# Mutating an antibody Fv against a KTSC domain-containing protein

The target was a KTSC domain-containing protein from Acidobacteriota.

Target sequence: MQRIPIPSKEITQVGYQERSETLEIKFEPGGVYHFFNVPADVFDGLMNAASKEGYYQSKIGRRFPCSRVG

Starting Fv, numbered sequentially along each chain: VH: EVQLVQSGAEVKKPGESLKISCKGSGYDFTDSSIGWVRQMPGKGLEWMGDIAPFDDETYYSEKFKVQVTISADKSISTAYLQWSSLKASDTAMYYCARLNFKLGFALEYWGQGTLVTVSS VL: DIVMTQTPLSLSVTPGQPASISCRSSQSLTQRGGLNRLHWYLQKPGQSPQLLIYEASYRDEGVPDRFSGSGSGTDFTLKISRVEAEDVGVYYCMQAKSITFTFGQGTKVEIK

Predicted structure:
Amino acid sequence: MQRIPIPSKEITQVGYQERSETLEIKFEPGGVYHFFNVPADVFDGLMNAASKEGYYQSKIGRRFPCSRVG
Amino acid sequence: EVQLVQSGAEVKKPGESLKISCKGSGYDFTDSSIGWVRQMPGKGLEWMGDIAPFDDETYYSEKFKVQVTISADKSISTAYLQWSSLKASDTAMYYCARLNFKLGFALEYWGQGTLVTVSS
Amino acid sequence: DIVMTQTPLSLSVTPGQPASISCRSSQSLTQRGGLNRLHWYLQKPGQSPQLLIYEASYRDEGVPDRFSGSGSGTDFTLKISRVEAEDVGVYYCMQAKSITFTFGQGTKVEIK
């Protein structure tokens, strides 16, 4: 999955594959995670959020299953 | 340096209201959730709930969701725990803690605690 | 809520000897990709709790390597390879798999 760099403190790269509804996030420091069953409007919300970290904690991190992939 | 500084100890009577505070510094307050943990005298830790200051989204323990209100004022980097009518059974130490979303929502940084005593 | 059960609730350890604390959950804490939403805390006498182990097996910064965590699913273990006087206190596991978190009852560790 391709990731796009984003100008944020701890979430530094994000990728999304709409067909599989899979969101990929790179944390700095940290690792790379896949989040499953993520609707496109949640991805759009992340990309439009003034705080990527705030949006993640509120809307993604506890609501979707994930796995560490790097 | 990340710090969470809580308001001072409280002595109250049953039926009174109370709002205790937790001020965060050393990080962008809207980037992390703040949780509240109760410890009754001689007892273990109980997670009460937490708040995301980004959008005020709040999660409560089933046990506490009708007993307390968790809120935040991001303009002053402060989270609150509030009772409308205290009971003697609310006597406890109350900790705030910052959730670290990169550590699986572990409670990474803790405040010093606020002792609340409710007695007639 | 996910129920967390710790055993033993109390243990006395001779300095330099190992200690082992068990934490069992009423539901699996393992995420789809193998992550375990289980954390360990230590509360030393008179202090606020502090994070020791996150996600079952990762030590927090500054935690000595005599502490180790293991387990998956519903069964988790914290081990102290050689207990020191500074390790006295109450150890708690906490699950963060659910949107509502829960602690175990705590395990009091004393030096005999």
């Amino acid at each position: 999955m391709q990731r796009i760099p984003i100008p944020s403190k701890e979430i530094t790269q994000v990728g999304y594959q709409e067909r599989s509804e899979t969101l990929e996030i790179k944390f700095e420091p940290g690792g790379v995670y896949h989040f499953f069953n993520v609707p496109a409007d949640v991805f759009d919300g992340l990309m439009n959020a003034a705080s990527k970290e705030g949006y993640y904690q509120s809307k993604i991190g506890r609501r979707f299953p994930c796995s560490r992939v790097g | 340096e990340v710090q969470l500084v809580q308001s001072g100890a409280e002595v109250k009577k049953p039926g009174e209201s109370l709002k205790i505070s937790c001020k965060g510094s050393g990080y962008d307050f809207t980037d992390s959730s703040i949780g509240w943990v109760r410890q009754m005298p001689g007892k273990g830790l109980e997670w009460m709930g937490d708040i995301a200051p980004f959008d005020d989204e709040t999660y409560y323990s089933e046990k506490f969701k009708v007993q307390v209100t968790i809120s935040a004022d991001k303009s002053i980097s402060t989270a609150y725990l509030q009772w409308s009518s205290l009971k003697a059974s609310d006597t406890a130490m109350y900790y705030c803690a910052r959730l670290n979303f990169k550590l699986g929502f572990a409670l990474e940084y803790w405040g010093q605690g606020t002792l609340v005593t409710v007695s007639s | 809520d996910i129920v967390m059960t710790q055993t033993p609730l109390s243990l006395s350890v001779t300095p330099g000897q190992p200690a082992s604390i068990s934490c069992r959950s009423s539901q699996s804490l393992t995420q789809r990709g193998g992550l375990n939403r289980l954390h360990w805390y230590l509360q030393k006498p008179g202090q606020s709790p502090q994070l020791l182990i996150y996600e079952a097996s990762y030590r927090d910064e500054g935690v000595p390597d005599r502490f180790s965590g293991s387990g998956s699913g519903t069964d988790f273990t914290l081990k102290i390879s050689r207990v020191e006087a500074e390790d006295v206190g109450v150890y708690y596991c906490m699950q963060a798999k659910s949107i509502t978190f829960t602690f175990g009852q705590g395990t009091k560790v004393e030096i005999k």

All structures and binding changes described here were predicted by computation, and none was measured.

Round 1. Heavy-chain S33→T and L103→K with light-chain I99→L looked like an upgrade in silico and became the running best. In CDR-H1, threonine kept serine's backbone hydrogen bond to target Q57 and added one through its side chain, perhaps because branching oriented the hydroxyl. Heavy-chain 103 made no lasting contact, and light-chain 99 held target R62 as before. That left threonine the plausible contributor, though it was not tested alone.

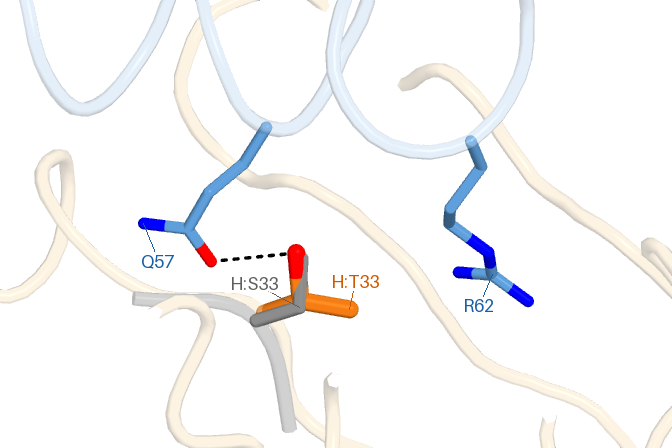
Heavy-chain S33→T near target Q57 and R62, with the old side chain gray, the new one orange and the target blue. Throughout, dashed lines are the polar contacts of just the one model drawn; the discussion ignores those that don't recur across predictions.

Round 2. Relative to the running best, light-chain L99→V did not appreciably alter the predicted association, so leucine stayed. Either side chain at this CDR-L3 position rested against target R62, and the backbone hydrogen bond to that arginine survived the shortening.

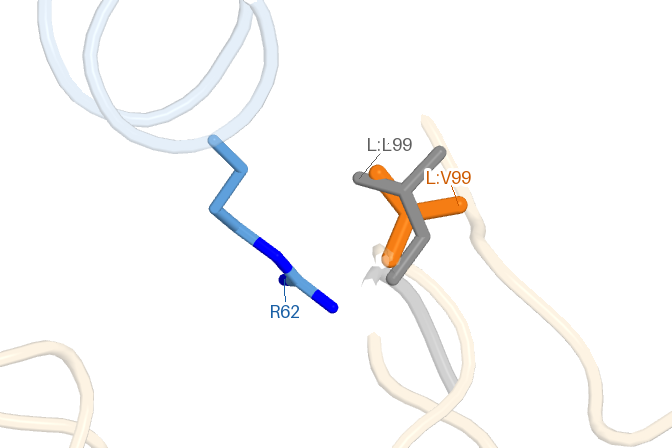
Light-chain L99→V beside target R62.

Round 3. When heavy-chain K102→P and light-chain R32→K, S57→K and L99→I were introduced, modelled binding was essentially unchanged, and none was kept. The CDR-H3 lysine had lain against target F27, paired with E10 and hydrogen-bonded to the P29 backbone, whereas proline only grazed that region. The mutated light-chain positions behaved as before, and light-chain L35 gained contact with target R68. The contacts did not clearly explain why losing the lysine cost so little.

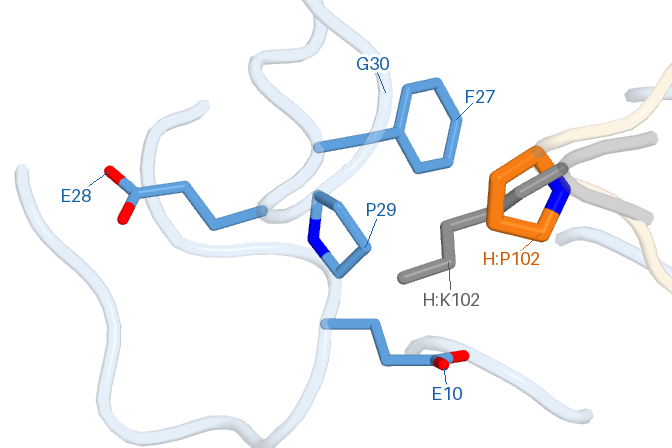
Heavy-chain K102→P near target E10, F27 and P29.

Round 4. With heavy-chain Y59→K, L99→D and F105→Y plus light-chain L35→R, the Fv was predicted to rank below the running best, which stood. Heavy-chain D99 and Y105 found hydrogen bonds to target Q57 and Y56, respectively, but heavy-chain T33 lost its hold on Q57. Heavy-chain K59 traded tyrosine's contacts for a positive charge beside target R62 and R63, and light-chain R35 left target Y33 to sit near R68. Either repulsion or the disturbance around Q57 could have been responsible.

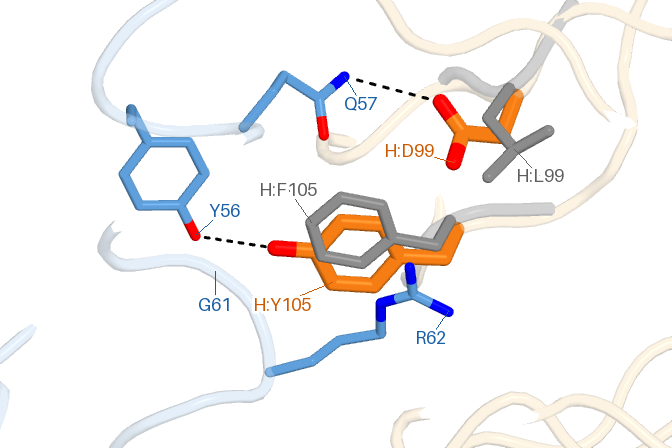
Heavy-chain F105→Y and L99→D with target Y56, Q57, G61 and R62.

Round 5. Checked in silico, heavy-chain D50→E with light-chain G33→Y looked like a severe downgrade and was dropped. The CDR-H2 aspartate had formed a salt bridge with target R62, while the CDR-L1 glycine had just brushed target S67. Both replacements were larger and may not have fitted, but the variant could not be placed reliably on the target, so its contacts were unknown.

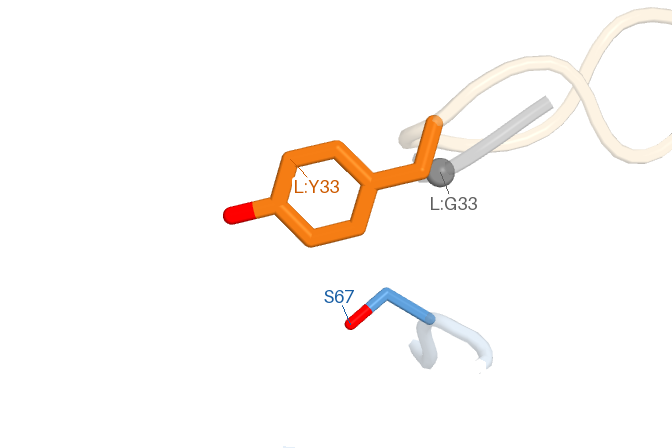
Light-chain G33→Y near target S67.

Round 6. Heavy-chain T30→A, F54→Y and G104→S with light-chain L35→V left the computed association about where it was and were not retained. In CDR-H2, tyrosine covered target S51, G54 and Y55 just as phenylalanine had. The valine kept target Y33 and also reached C66, S67 and R68, while heavy-chain A30 and S104 made no persistent contact. A broader light-chain footprint thus brought no net gain in this combination.

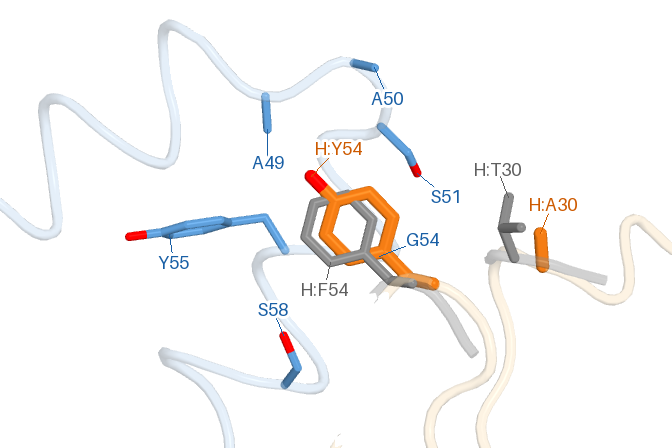
Heavy-chain F54→Y and T30→A near target S51, G54 and Y55.

Round 7. Introducing heavy-chain Y59→R alone left predicted binding essentially unchanged, and tyrosine stayed. The CDR-H2 arginine still leaned on target R62 and exchanged a hydrogen bond to target R63 for one to the S58 backbone. Those contacts, which lysine had lacked in round 4, may have offset the repulsion from the target's arginines.

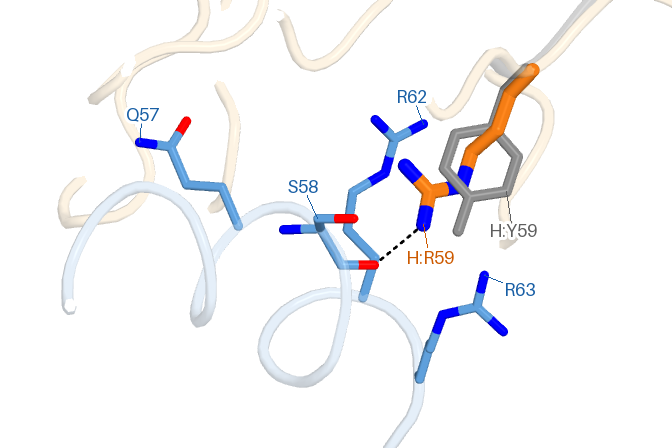
Heavy-chain Y59→R with target S58, R62 and R63.

Round 8. With heavy-chain F54→Y and light-chain Q31→D, Y58→R and F101→W, the Fv ranked above the running best in predicted binding and replaced it. Light-chain R58 in CDR-L2 now lay against target R68 despite their like charges, an arrangement arginines can manage by stacking. Light-chain W101 offered target R62 a larger ring, which generally suits a cation. Light-chain D31 only skimmed target P65 and C66, and heavy-chain Y54 kept the old contacts. No single mutation could be credited.

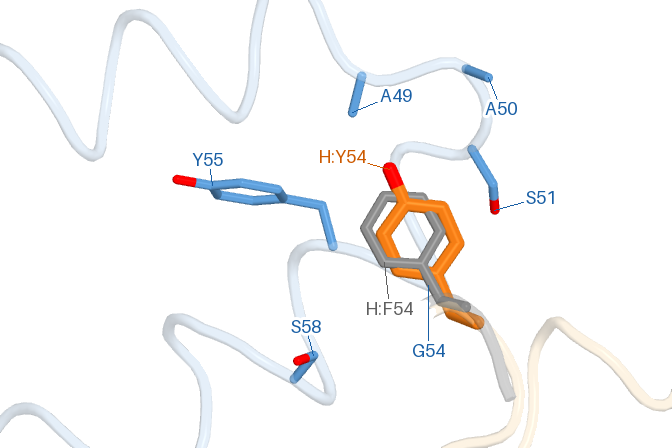
Heavy-chain F54→Y beside target S51, G54 and Y55.

Round 9. Heavy-chain Y54→F and K102→G with light-chain L99→I and W101→F came out of the calculation as a downgrade and were discarded. Glycine gave up lysine's interactions with target E10, F27 and P29. At target R62, light-chain I99 kept only its backbone hydrogen bond and light-chain 101 presented a smaller ring, while heavy-chain 54 held its usual patch. Since the lysine had been dispensable in round 3, thinner cover on R62 or a floppier CDR-H3 may have mattered.

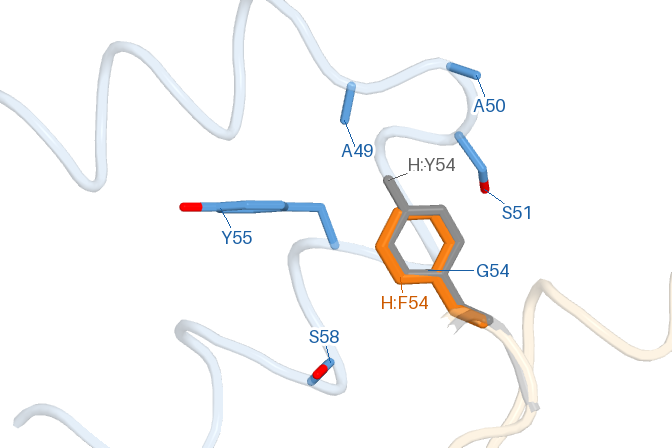
Heavy-chain Y54→F beside target S51, G54 and Y55.

Round 10. Relative to the running best, heavy-chain A52→I with light-chain L29→V strengthened the predicted association, and both were carried forward. Alanine in CDR-H2 had scarcely reached target S58, but isoleucine settled against both Q57 and S58, and heavy-chain Y59 gained a hydrogen bond to the S58 backbone. Light-chain 29 stayed out of the interface, so filling a gap beside the target helix seemed the likelier cause.

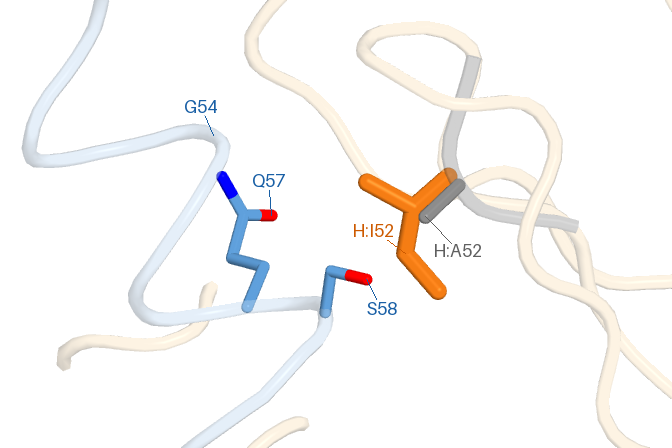
Heavy-chain A52→I with target G54, Q57 and S58.

Round 11. When heavy-chain T33→D, I52→L and K102→N were introduced, modelled binding weakened greatly, and the set was rejected. Aspartate lost threonine's hydrogen bonds to target Q57, and heavy-chain D55 and E57 lost their salt bridges to target K59. Leucine preserved isoleucine's contacts, while asparagine replaced the salt bridge to target E10 with a hydrogen bond. As in round 4, losing the threonine's grip on Q57 was suggestive but was not isolated.

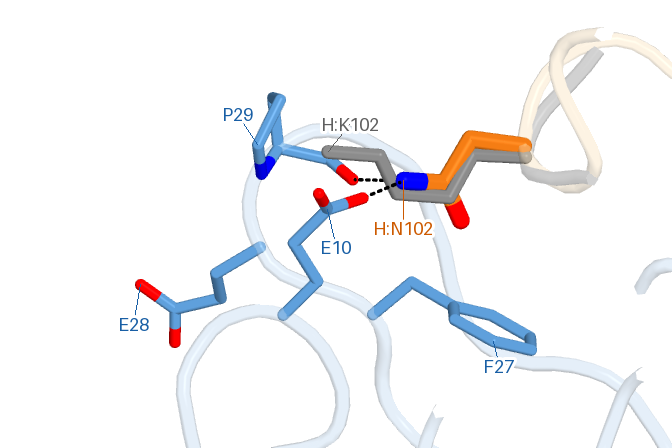
Heavy-chain K102→N near target E10, F27 and P29.

Round 12. With heavy-chain I52→D alone, the Fv was predicted to rank far below the running best, so isoleucine stayed. Aspartate still touched target S58 and even hydrogen-bonded to its backbone, but no longer met Q57. The new bond probably could not repay the cost of stripping water from a carboxylate where a hydrophobic side chain had fitted.

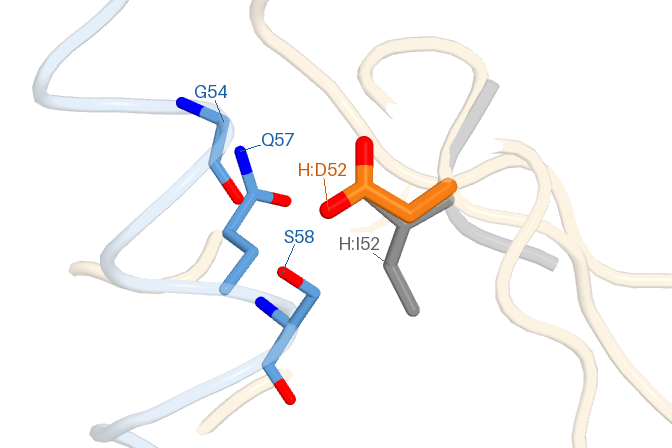
Heavy-chain I52→D with target G54, Q57 and S58.

Round 13. In silico, heavy-chain I52→A and E57→K with light-chain D31→N and L99→I looked like a major downgrade, and none was kept. Alanine withdrew from target Q57, and lysine forfeited glutamate's salt bridges to target K59 and R63, bringing positive charge toward a basic patch. Light-chain D31 had by now engaged target P65 and the C66 backbone, which asparagine largely let go. Light-chain I99 kept only its backbone bond to target R62. The losses were too scattered to blame on one mutation.

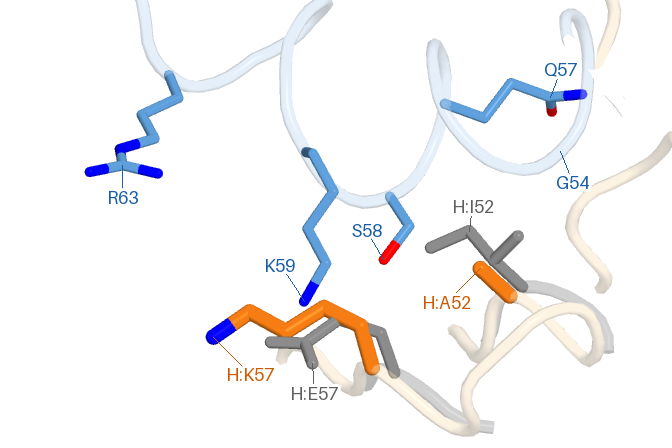
Heavy-chain I52→A and E57→K near target Q57, S58, K59 and R63.

Round 14. Heavy-chain T58→I made little difference to the predicted association and was not adopted. Neither side chain at this CDR-H2 position engaged the target consistently. Light-chain L99 lost its backbone hydrogen bond to target R62, which suggested that this bond contributed little.

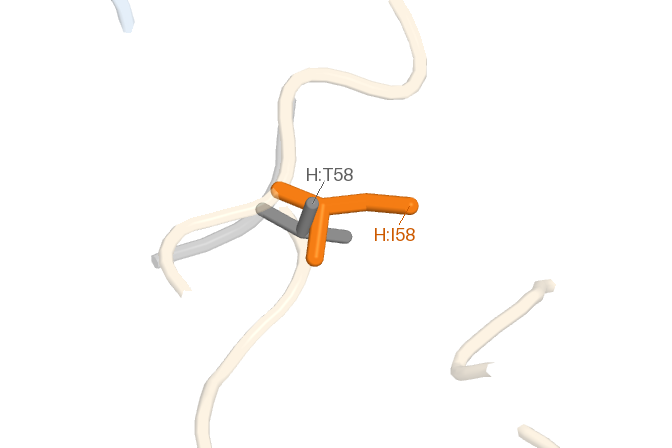
Heavy-chain T58→I, with no target residue near enough to be drawn.

Round 15. Once heavy-chain I52→R and F101→W and light-chain E55→R were introduced, computed binding fell sharply, and the running best stood. No trustworthy bound structure emerged. Beforehand, heavy-chain F101 in CDR-H3 had nestled among target E10, F27, E53, Y56 and Q57, heavy-chain I52 had fitted against the helix, and light-chain E55 had grazed target Y33. Excess bulk or added positive charge could have spoiled that fit.

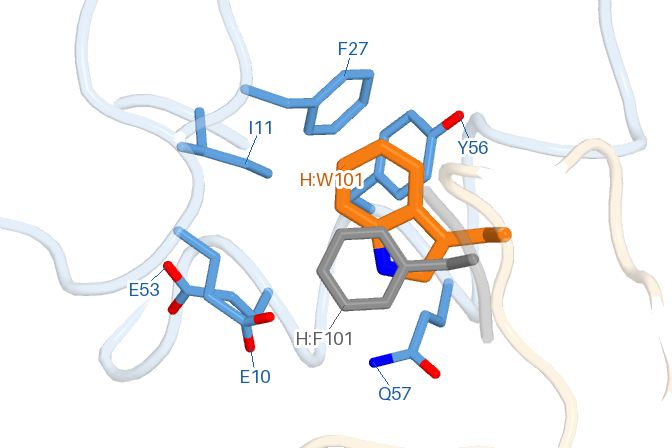
Heavy-chain F101→W laid onto the earlier design's pose, among target E10, I11, F27, E53, Y56 and Q57.

Round 16. With heavy-chain E57→L alone, the Fv ranked above the running best in predicted binding and took its place. Leucine abandoned the salt bridges to target K59 and R63 and lay against S58 instead. Heavy-chain F101 additionally reached target I11, and light-chain E55 closed onto target Y33, although other polar contacts lapsed, including the salt bridge from heavy-chain D55 to target K59. Exposed salt bridges often yield little net energy, and nonpolar contact with the helix was apparently worth more.

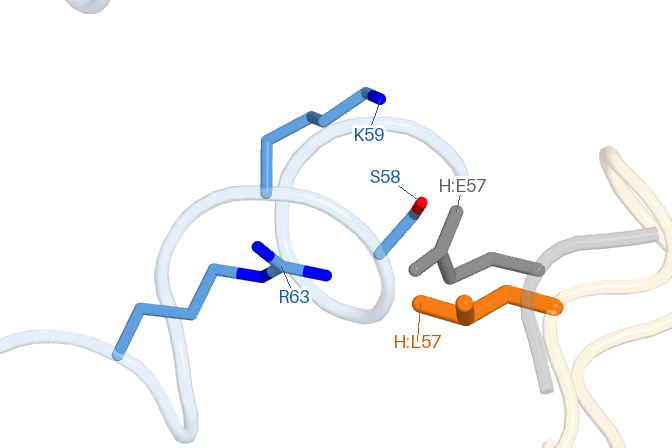
Heavy-chain E57→L near target S58, K59 and R63.

Round 17. Checked computationally, heavy-chain F101→L with light-chain R58→E looked like a steep downgrade and was dropped. Leucine retained target F27, E53, Y56 and Q57 but lost E10 and I11, and neighbouring heavy-chain K102 lost a hydrogen bond to the target E28 backbone. The glutamate hardly reached target R68, despite its complementary charge. Poorer packing at either site could have accounted for the decline.

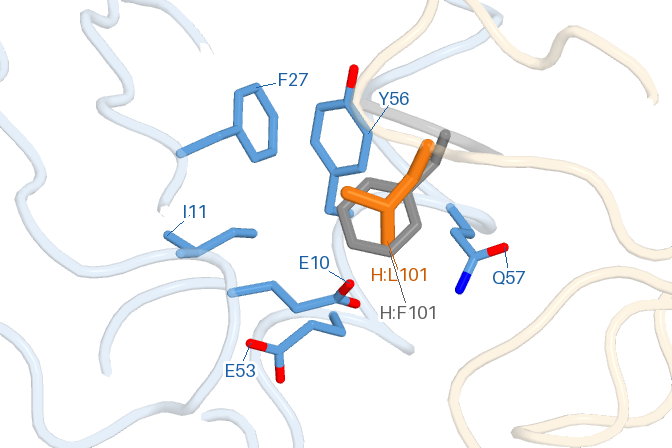
Heavy-chain F101→L among target E10, I11, F27, E53, Y56 and Q57.

Round 18. Relative to the running best, light-chain G34→I and W101→Q weakened the predicted association and were not kept. Isoleucine gained contact with target S67 from CDR-L1, but glutamine only brushed target R62, where tryptophan had lain against it. Contacts elsewhere shifted both ways. Losing the aromatic ring was a reasonable explanation, though replacing a loop glycine may also have added strain.

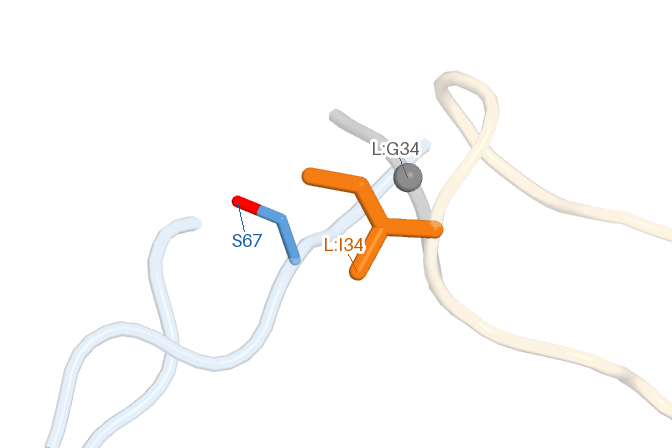
Light-chain G34→I beside target S67.

The overall best design came from round 16 and was predicted to bind far better than the start, with a confidently modelled interface. It carried heavy-chain S33→T, A52→I, F54→Y, E57→L and L103→K, and light-chain L29→V, Q31→D, Y58→R, I99→L and F101→W.

Final Fv: VH: EVQLVQSGAEVKKPGESLKISCKGSGYDFTDSTIGWVRQMPGKGLEWMGDIIPYDDLTYYSEKFKVQVTISADKSISTAYLQWSSLKASDTAMYYCARLNFKKGFALEYWGQGTLVTVSS VL: DIVMTQTPLSLSVTPGQPASISCRSSQSVTDRGGLNRLHWYLQKPGQSPQLLIYEASRRDEGVPDRFSGSGSGTDFTLKISRVEAEDVGVYYCMQAKSLTWTFGQGTKVEIK

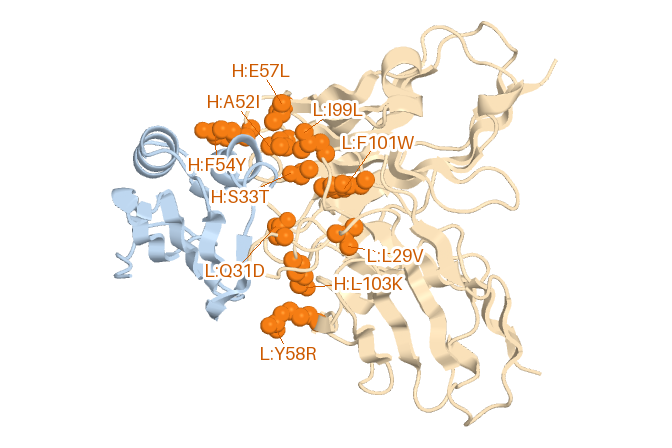
The final complex, with the target pale blue, the binder pale orange and side chains that differ from the start as orange spheres.

The predictions favored a binder that gripped the target helix around Q57 and S58 and enclosed target R62. Along the helix, that meant a small hydrogen-bonding threonine at heavy-chain 33, aliphatic side chains at heavy-chain 52 and 57, and an aromatic ring at heavy-chain 54. Phenylalanine suited heavy-chain 101, between the helix and target E10, I11 and F27. Target R62 was best served by the short acid at heavy-chain D50 and the rings of heavy-chain Y59 and F105 and light-chain W101. Light-chain 99 tolerated a smaller aliphatic residue, and heavy-chain 59 accepted arginine.

The clearest thing to avoid was an acid at heavy-chain 52. Combined mutations also argued, less directly, against resizing heavy-chain F101, lengthening heavy-chain D50, charging heavy-chain 33 or removing the ring at light-chain 101. Overall, the predictions favored close packing more consistently than simple matching of opposite charges.